User: The target is peptide deformylase from Hyphomicrobiales: MELHYLTPQIRTATKNGKAARKVLGEDLARSFHSLIADMRGAMFLGEVPGKPIVQETGGTIWLNYPLGVSAVLEVEPIGAGDVDGNNWPNVHRVKILRILNNGAVLA
The starting binder is a nanobody: QVQLQESGGGLVQAGGSLRLSCAASGSSLRNPLMGWYRQAPGKQREFVAISLGDWIFYAGSVKGRFTISRDNAKNTVYLQMNSLEPEDTAVYYCNVMVFLKQYWGQGTQVTVSA
Where does it sit?

Reply: Mainly on the target's strands, around I53 to T57, W62 and L97 to L100, and on loops near V69 and N102. Numbering is sequential along each chain, with no antibody scheme. All structures and outcomes here are computed predictions, untested by experiment. Each round makes replacements in the reference, the best binder so far.

User: Binder S28 hydrogen-bonds through its backbone to target T57, and binder L52 rests against target I53, Q55 and N64. Tighter or looser binding after S28->G with L52->F?

Reply: Far looser, as predicted, with no reliable placement on the target. Glycine may loosen CDR1, or phenylalanine may crowd its site; this round cannot separate them.

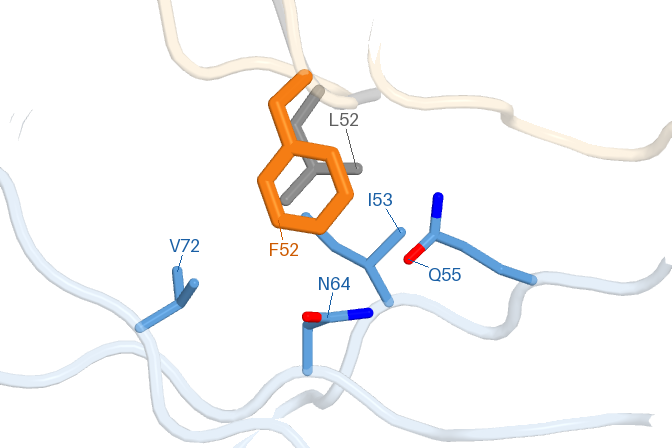
L52->F near target I53, Q55, N64 and V72, with old side chains gray, new ones orange and target residues blue. Here and below, any dashes link polar atoms that lie close in one sampled model; some don't hold up in repeat predictions, and the text doesn't count them.

User: Binder F99, in CDR3, lies against target T60, W62 and E76. I need a binder at least as good as the reference. Does F99->Y clear that bar?

Reply: Yes, it is predicted to surpass it, and becomes the reference. Tyrosine keeps those contacts and adds a hydrogen bond to target E76, its hydroxyl probably suiting the nearby carboxylate.

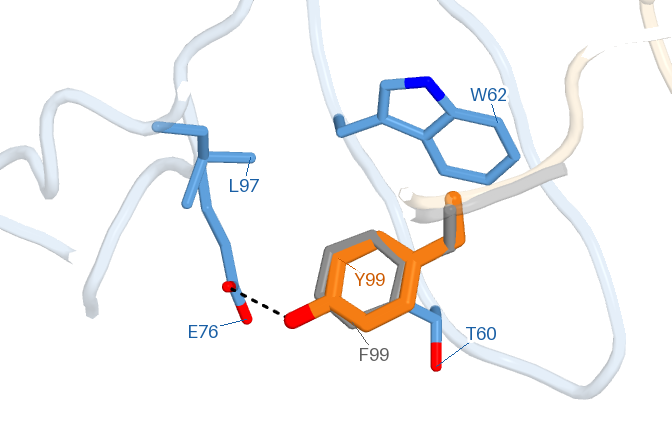
F99->Y beside target T60, W62 and E76.

User: In CDR1, R30 pairs backbones with target E56, while N31 contacts target I53 and hydrogen-bonds to V54 and Q55. Is binding preserved with R30->T and N31->K?

Reply: No, predicted binding drops sharply. Both new residues only graze the target, and binder S28 loses its bond too. The pair apparently detaches CDR1 from the strand.

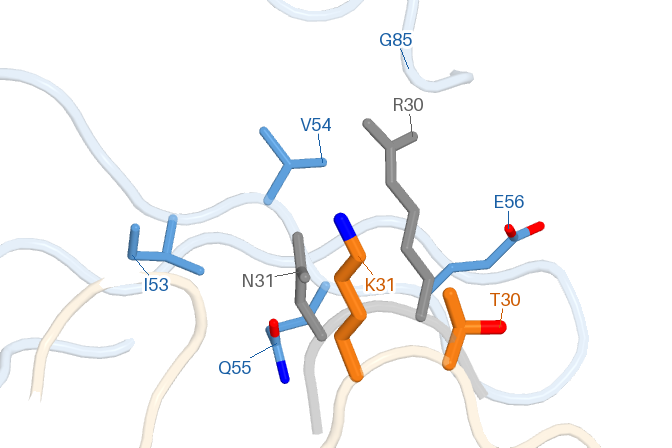
R30->T and N31->K along target I53 to E56.

User: Binder R30 also leans against target E56. Rank R30->D alone against the reference: which binds more strongly?

Reply: The reference, by a wide predicted margin. Aspartate puts negative charge beside target E56, and binder S28 and N31 lose hydrogen bonds. Repulsion probably pushes the loop away.

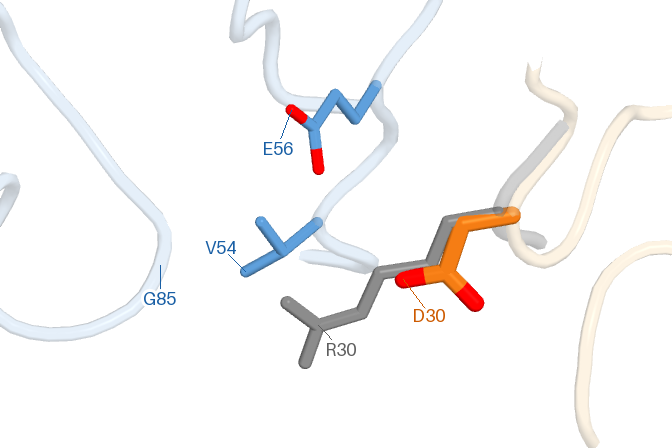
R30->D near target V54 and E56.

User: In CDR3, M97 touches target L100 and Y99 bonds to target E76. Tighter or looser after M97->P with Y99->F?

Reply: Looser, in the prediction. Both keep their nonpolar contacts, and F99 reaches target L97, but the E76 bond is gone. That fits the hydroxyl's earlier benefit, though proline may also distort the loop.

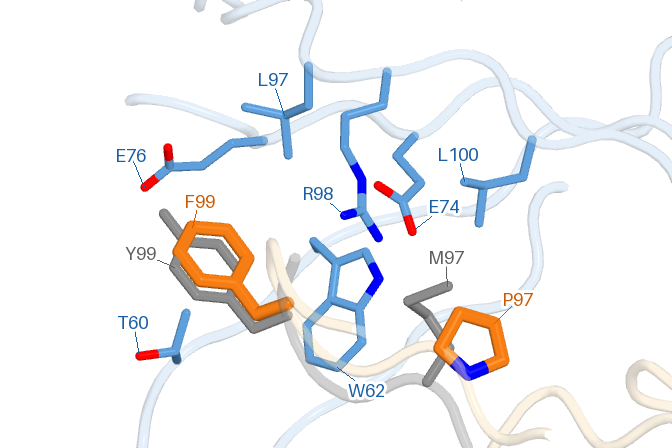
M97->P and Y99->F near target W62, E76, L97 and L100.

User: Binder S28 and R30 make backbone bonds to target T57 and E56. Does S28->Q with R30->L meet the reference's standard?

Reply: Yes, it is predicted to match it, so the reference stays. Q28 only brushes the target, but L30 keeps the backbone pairing and packing with target E56. Positive charge therefore seems dispensable here.

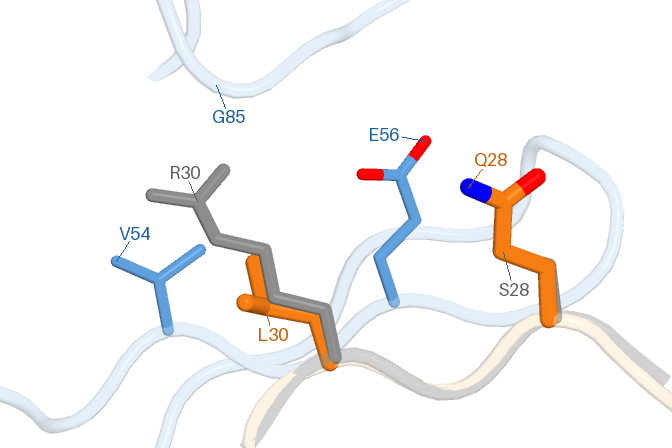
S28->Q and R30->L, with target V54 and E56.

User: Binder L52, in CDR2, nestles among target I53, Q55 and N64. Does binding survive L52->H?

Reply: No, it is predicted to be far weaker, and the binder finds no dependable position. A rigid, polar ring probably fits poorly where leucine packed.

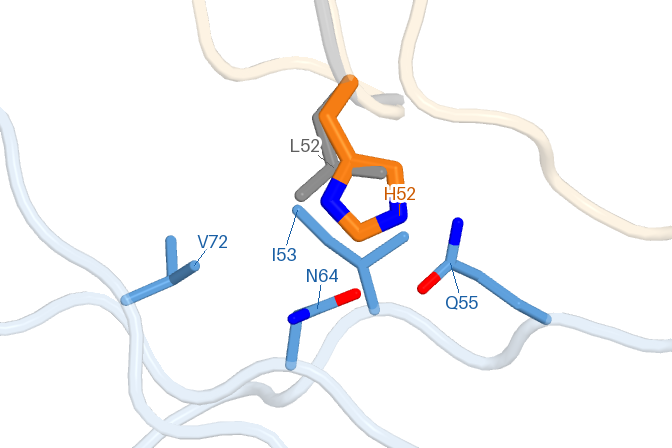
L52->H laid onto the earlier design's pose, near target I53, Q55 and N64.

User: Binder L33, in CDR1, just skims target Q55 and L100. Which ranks higher, L33->F or the reference?

Reply: Neither; predicted binding is equivalent, and the reference stands. F33 reaches target G103, and binder R30 gains a salt bridge to target E56. The ring seems to have room, but extra contacts bring no evident gain.

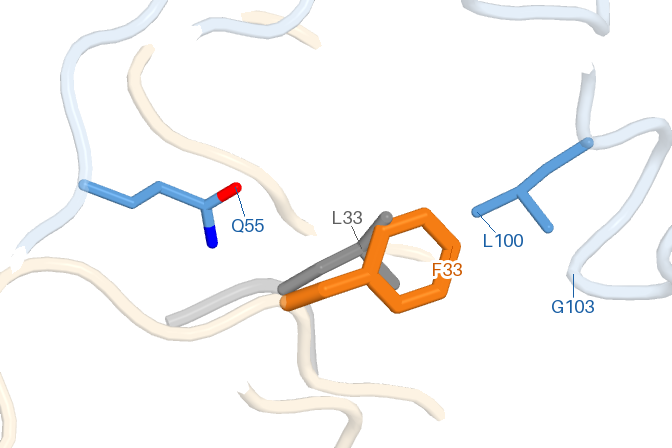
L33->F near target Q55, L100 and G103.

User: Binder S28 bonds to target T57, and binder N31 to target V54 and Q55. Tighter or looser after S28->D with N31->R?

Reply: Much looser by prediction, with no trustworthy arrangement of the complex. Arginine may be too long to reproduce asparagine's bonding, but the aspartate could also be responsible.

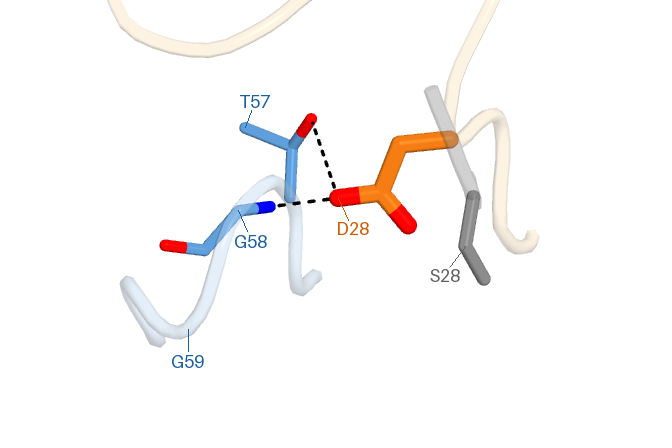
S28->D near target T57, G58 and G59.

User: Binder R30 pairs with target E56, and binder L33 lightly touches target Q55 and L100. Is R30->H with L33->V at least as good as the reference?

Reply: No, it is predicted to fall far short. Both residues make only glancing contact, and the backbone pairing disappears. Losing that pairing may matter, since the tolerated leucine kept it, though valine's share is unknown.

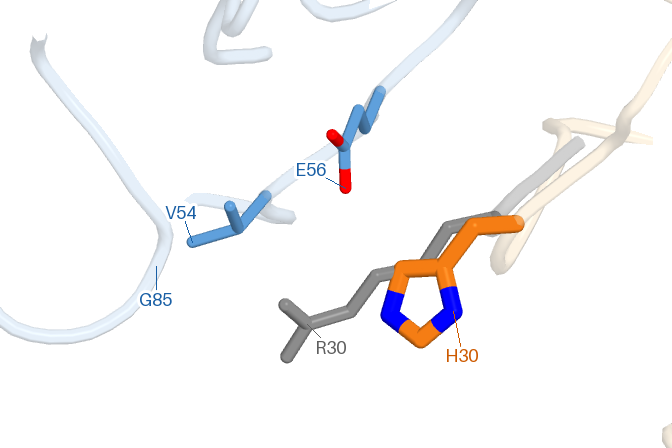
R30->H near target V54 and E56.

User: Binder M97 touches target L100, which binder L33 scarcely reaches. Is binding preserved with L33->M and M97->R?

Reply: Preserved and improved, the prediction says, making this the reference. M33 settles against target L100. R97 also touches it and hydrogen-bonds to target G103's backbone, despite lying near the positive target R98. Either the packing or the bond could explain the gain.

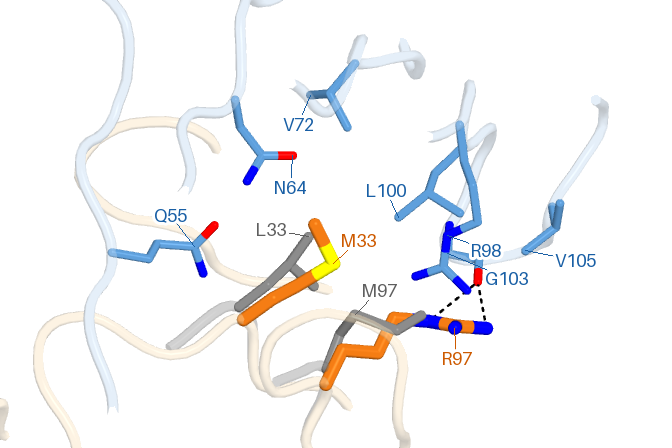
L33->M and M97->R near target R98, L100 and G103.

User: Binder L52 still contacts target I53, Q55 and N64. How does L52->F alone rank against the reference?

Reply: The reference is predicted to bind more strongly. F52 keeps those partners and adds target V72, but binder W55, F57 and L100 each lose contact elsewhere. As with histidine, a ring seems to fit less well than leucine.

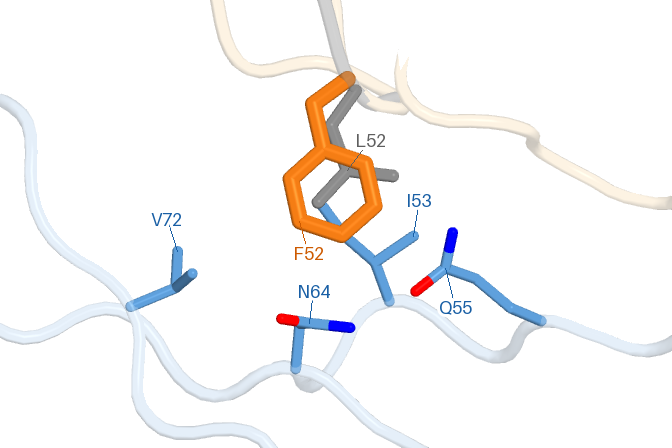
L52->F among target I53, Q55, N64 and V72.

User: Binder F57, in CDR2, lies against target V69, S70 and N102. Tighter or looser after F57->S?

Reply: Tighter, as modelled, and it becomes the reference. Serine hydrogen-bonds to target N102 and the backbone of target V69, while binder W55 gains packing on V69. These loops apparently favor a small polar partner.

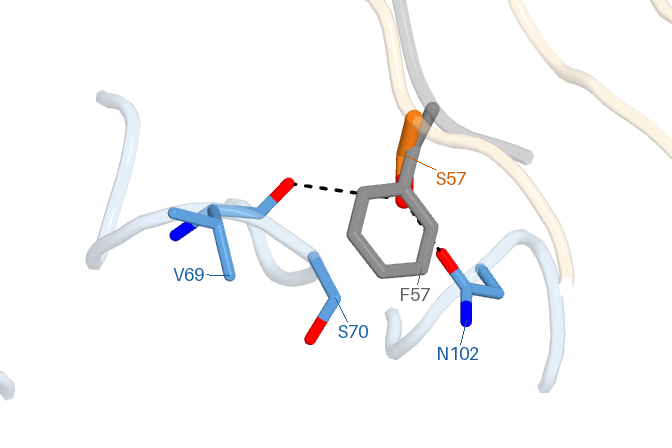
F57->S beside target V69, S70 and N102.

User: Binder K101, in CDR3, has no lasting target contact. Does K101->E hold the reference's level?

Reply: Yes, predicted binding matches, and the reference is unchanged. Glutamate makes no stable contact either, which probably explains why reversing the charge matters little.

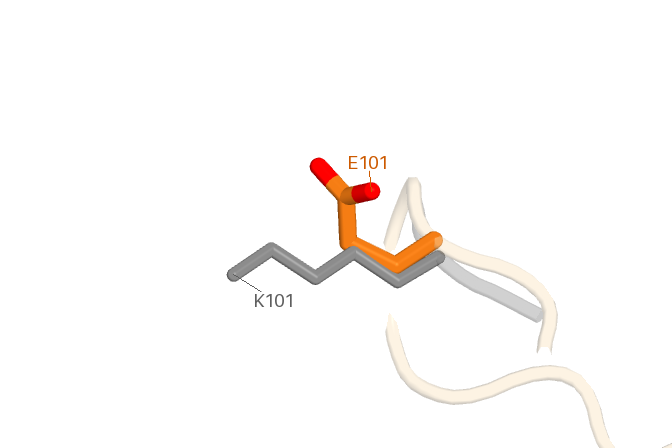
K101->E, with no target residue close enough to draw.

User: Binder S57 hydrogen-bonds to target V69 and N102. Is binding maintained with S57->G?

Reply: No, it is predicted to weaken. Glycine loses both bonds and only grazes target N102, although binder W55 picks up a bond to target V69. Serine's advantage probably involves its hydroxyl as well as its size.

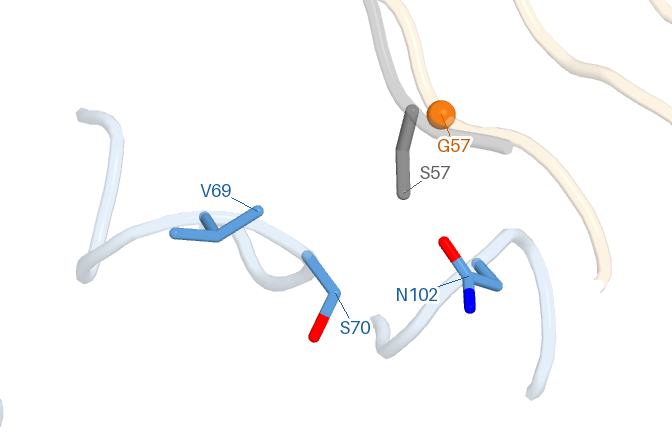
S57->G beside target V69, S70 and N102.

User: Binder N31 contacts target I53 and bonds to target V54 and Q55. Which binds more strongly, N31->W or the reference?

Reply: The reference, by prediction. Tryptophan keeps the backbone bond to target Q55 but loses the V54 bond and the packing. Asparagine's short amide seems suited to this strand, consistent with the paired rounds involving lysine and arginine.

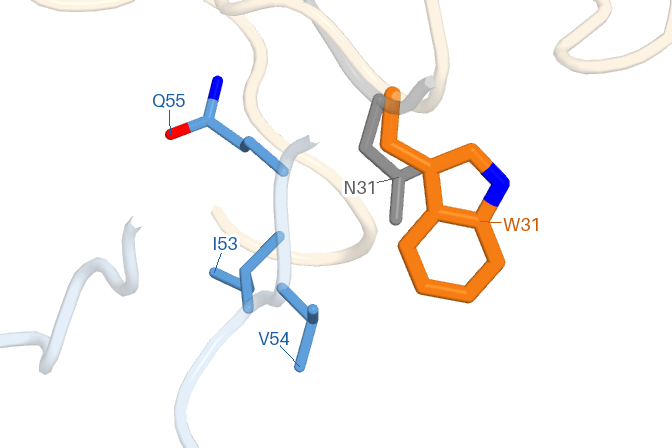
N31->W along target I53, V54 and Q55.

User: Binder L29, in CDR1, only brushes target E56 and T57. Tighter or looser after L29->M?

Reply: Neither, really, in the prediction, so the reference stays. Methionine touches the same residues just as lightly, suggesting this side chain adds little to the interface.

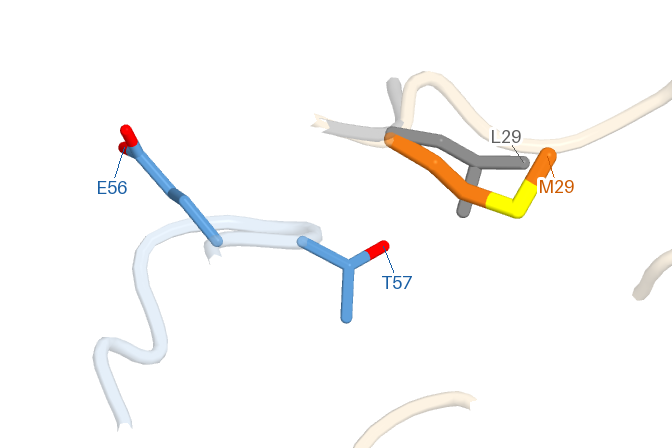
L29->M near target E56 and T57.

User: Which design comes out best overall?

Reply: The one carrying F99->Y, L33->M, M97->R and F57->S, predicted with a confident interface to bind far better than the start: QVQLQESGGGLVQAGGSLRLSCAASGSSLRNPMMGWYRQAPGKQREFVAISLGDWISYAGSVKGRFTISRDNAKNTVYLQMNSLEPEDTAVYYCNVRVYLKQYWGQGTQVTVSA

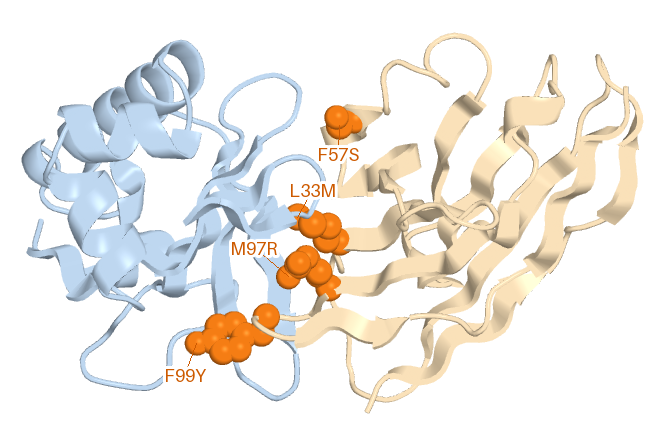
The final complex, target pale blue and binder pale orange, with side chains that differ from the start as orange spheres.

User: What does this target want from a binder?

Reply: The predictions favor a CDR1 lying along target I53 to T57, held by backbone pairing at binder position 30, where arginine or leucine serves, and by asparagine at 31. In CDR2 they favor leucine at 52 and serine at 57, bonding to target V69 and N102. In CDR3 they favor tyrosine at 99, packed against target W62 and bonded to E76. Binder M33 and R97 help as a pair, near target L100 and G103. Binder W55, V98 and L100 also supply packing, but no round varies them.

The predictions disfavor aspartate at binder position 30, bulky residues at 31, rings at 52 and glycine at 57, while 29 and 101 tolerate the replacements tried. Throughout, well-placed hydrogen bonds appear to count for more than added bulk.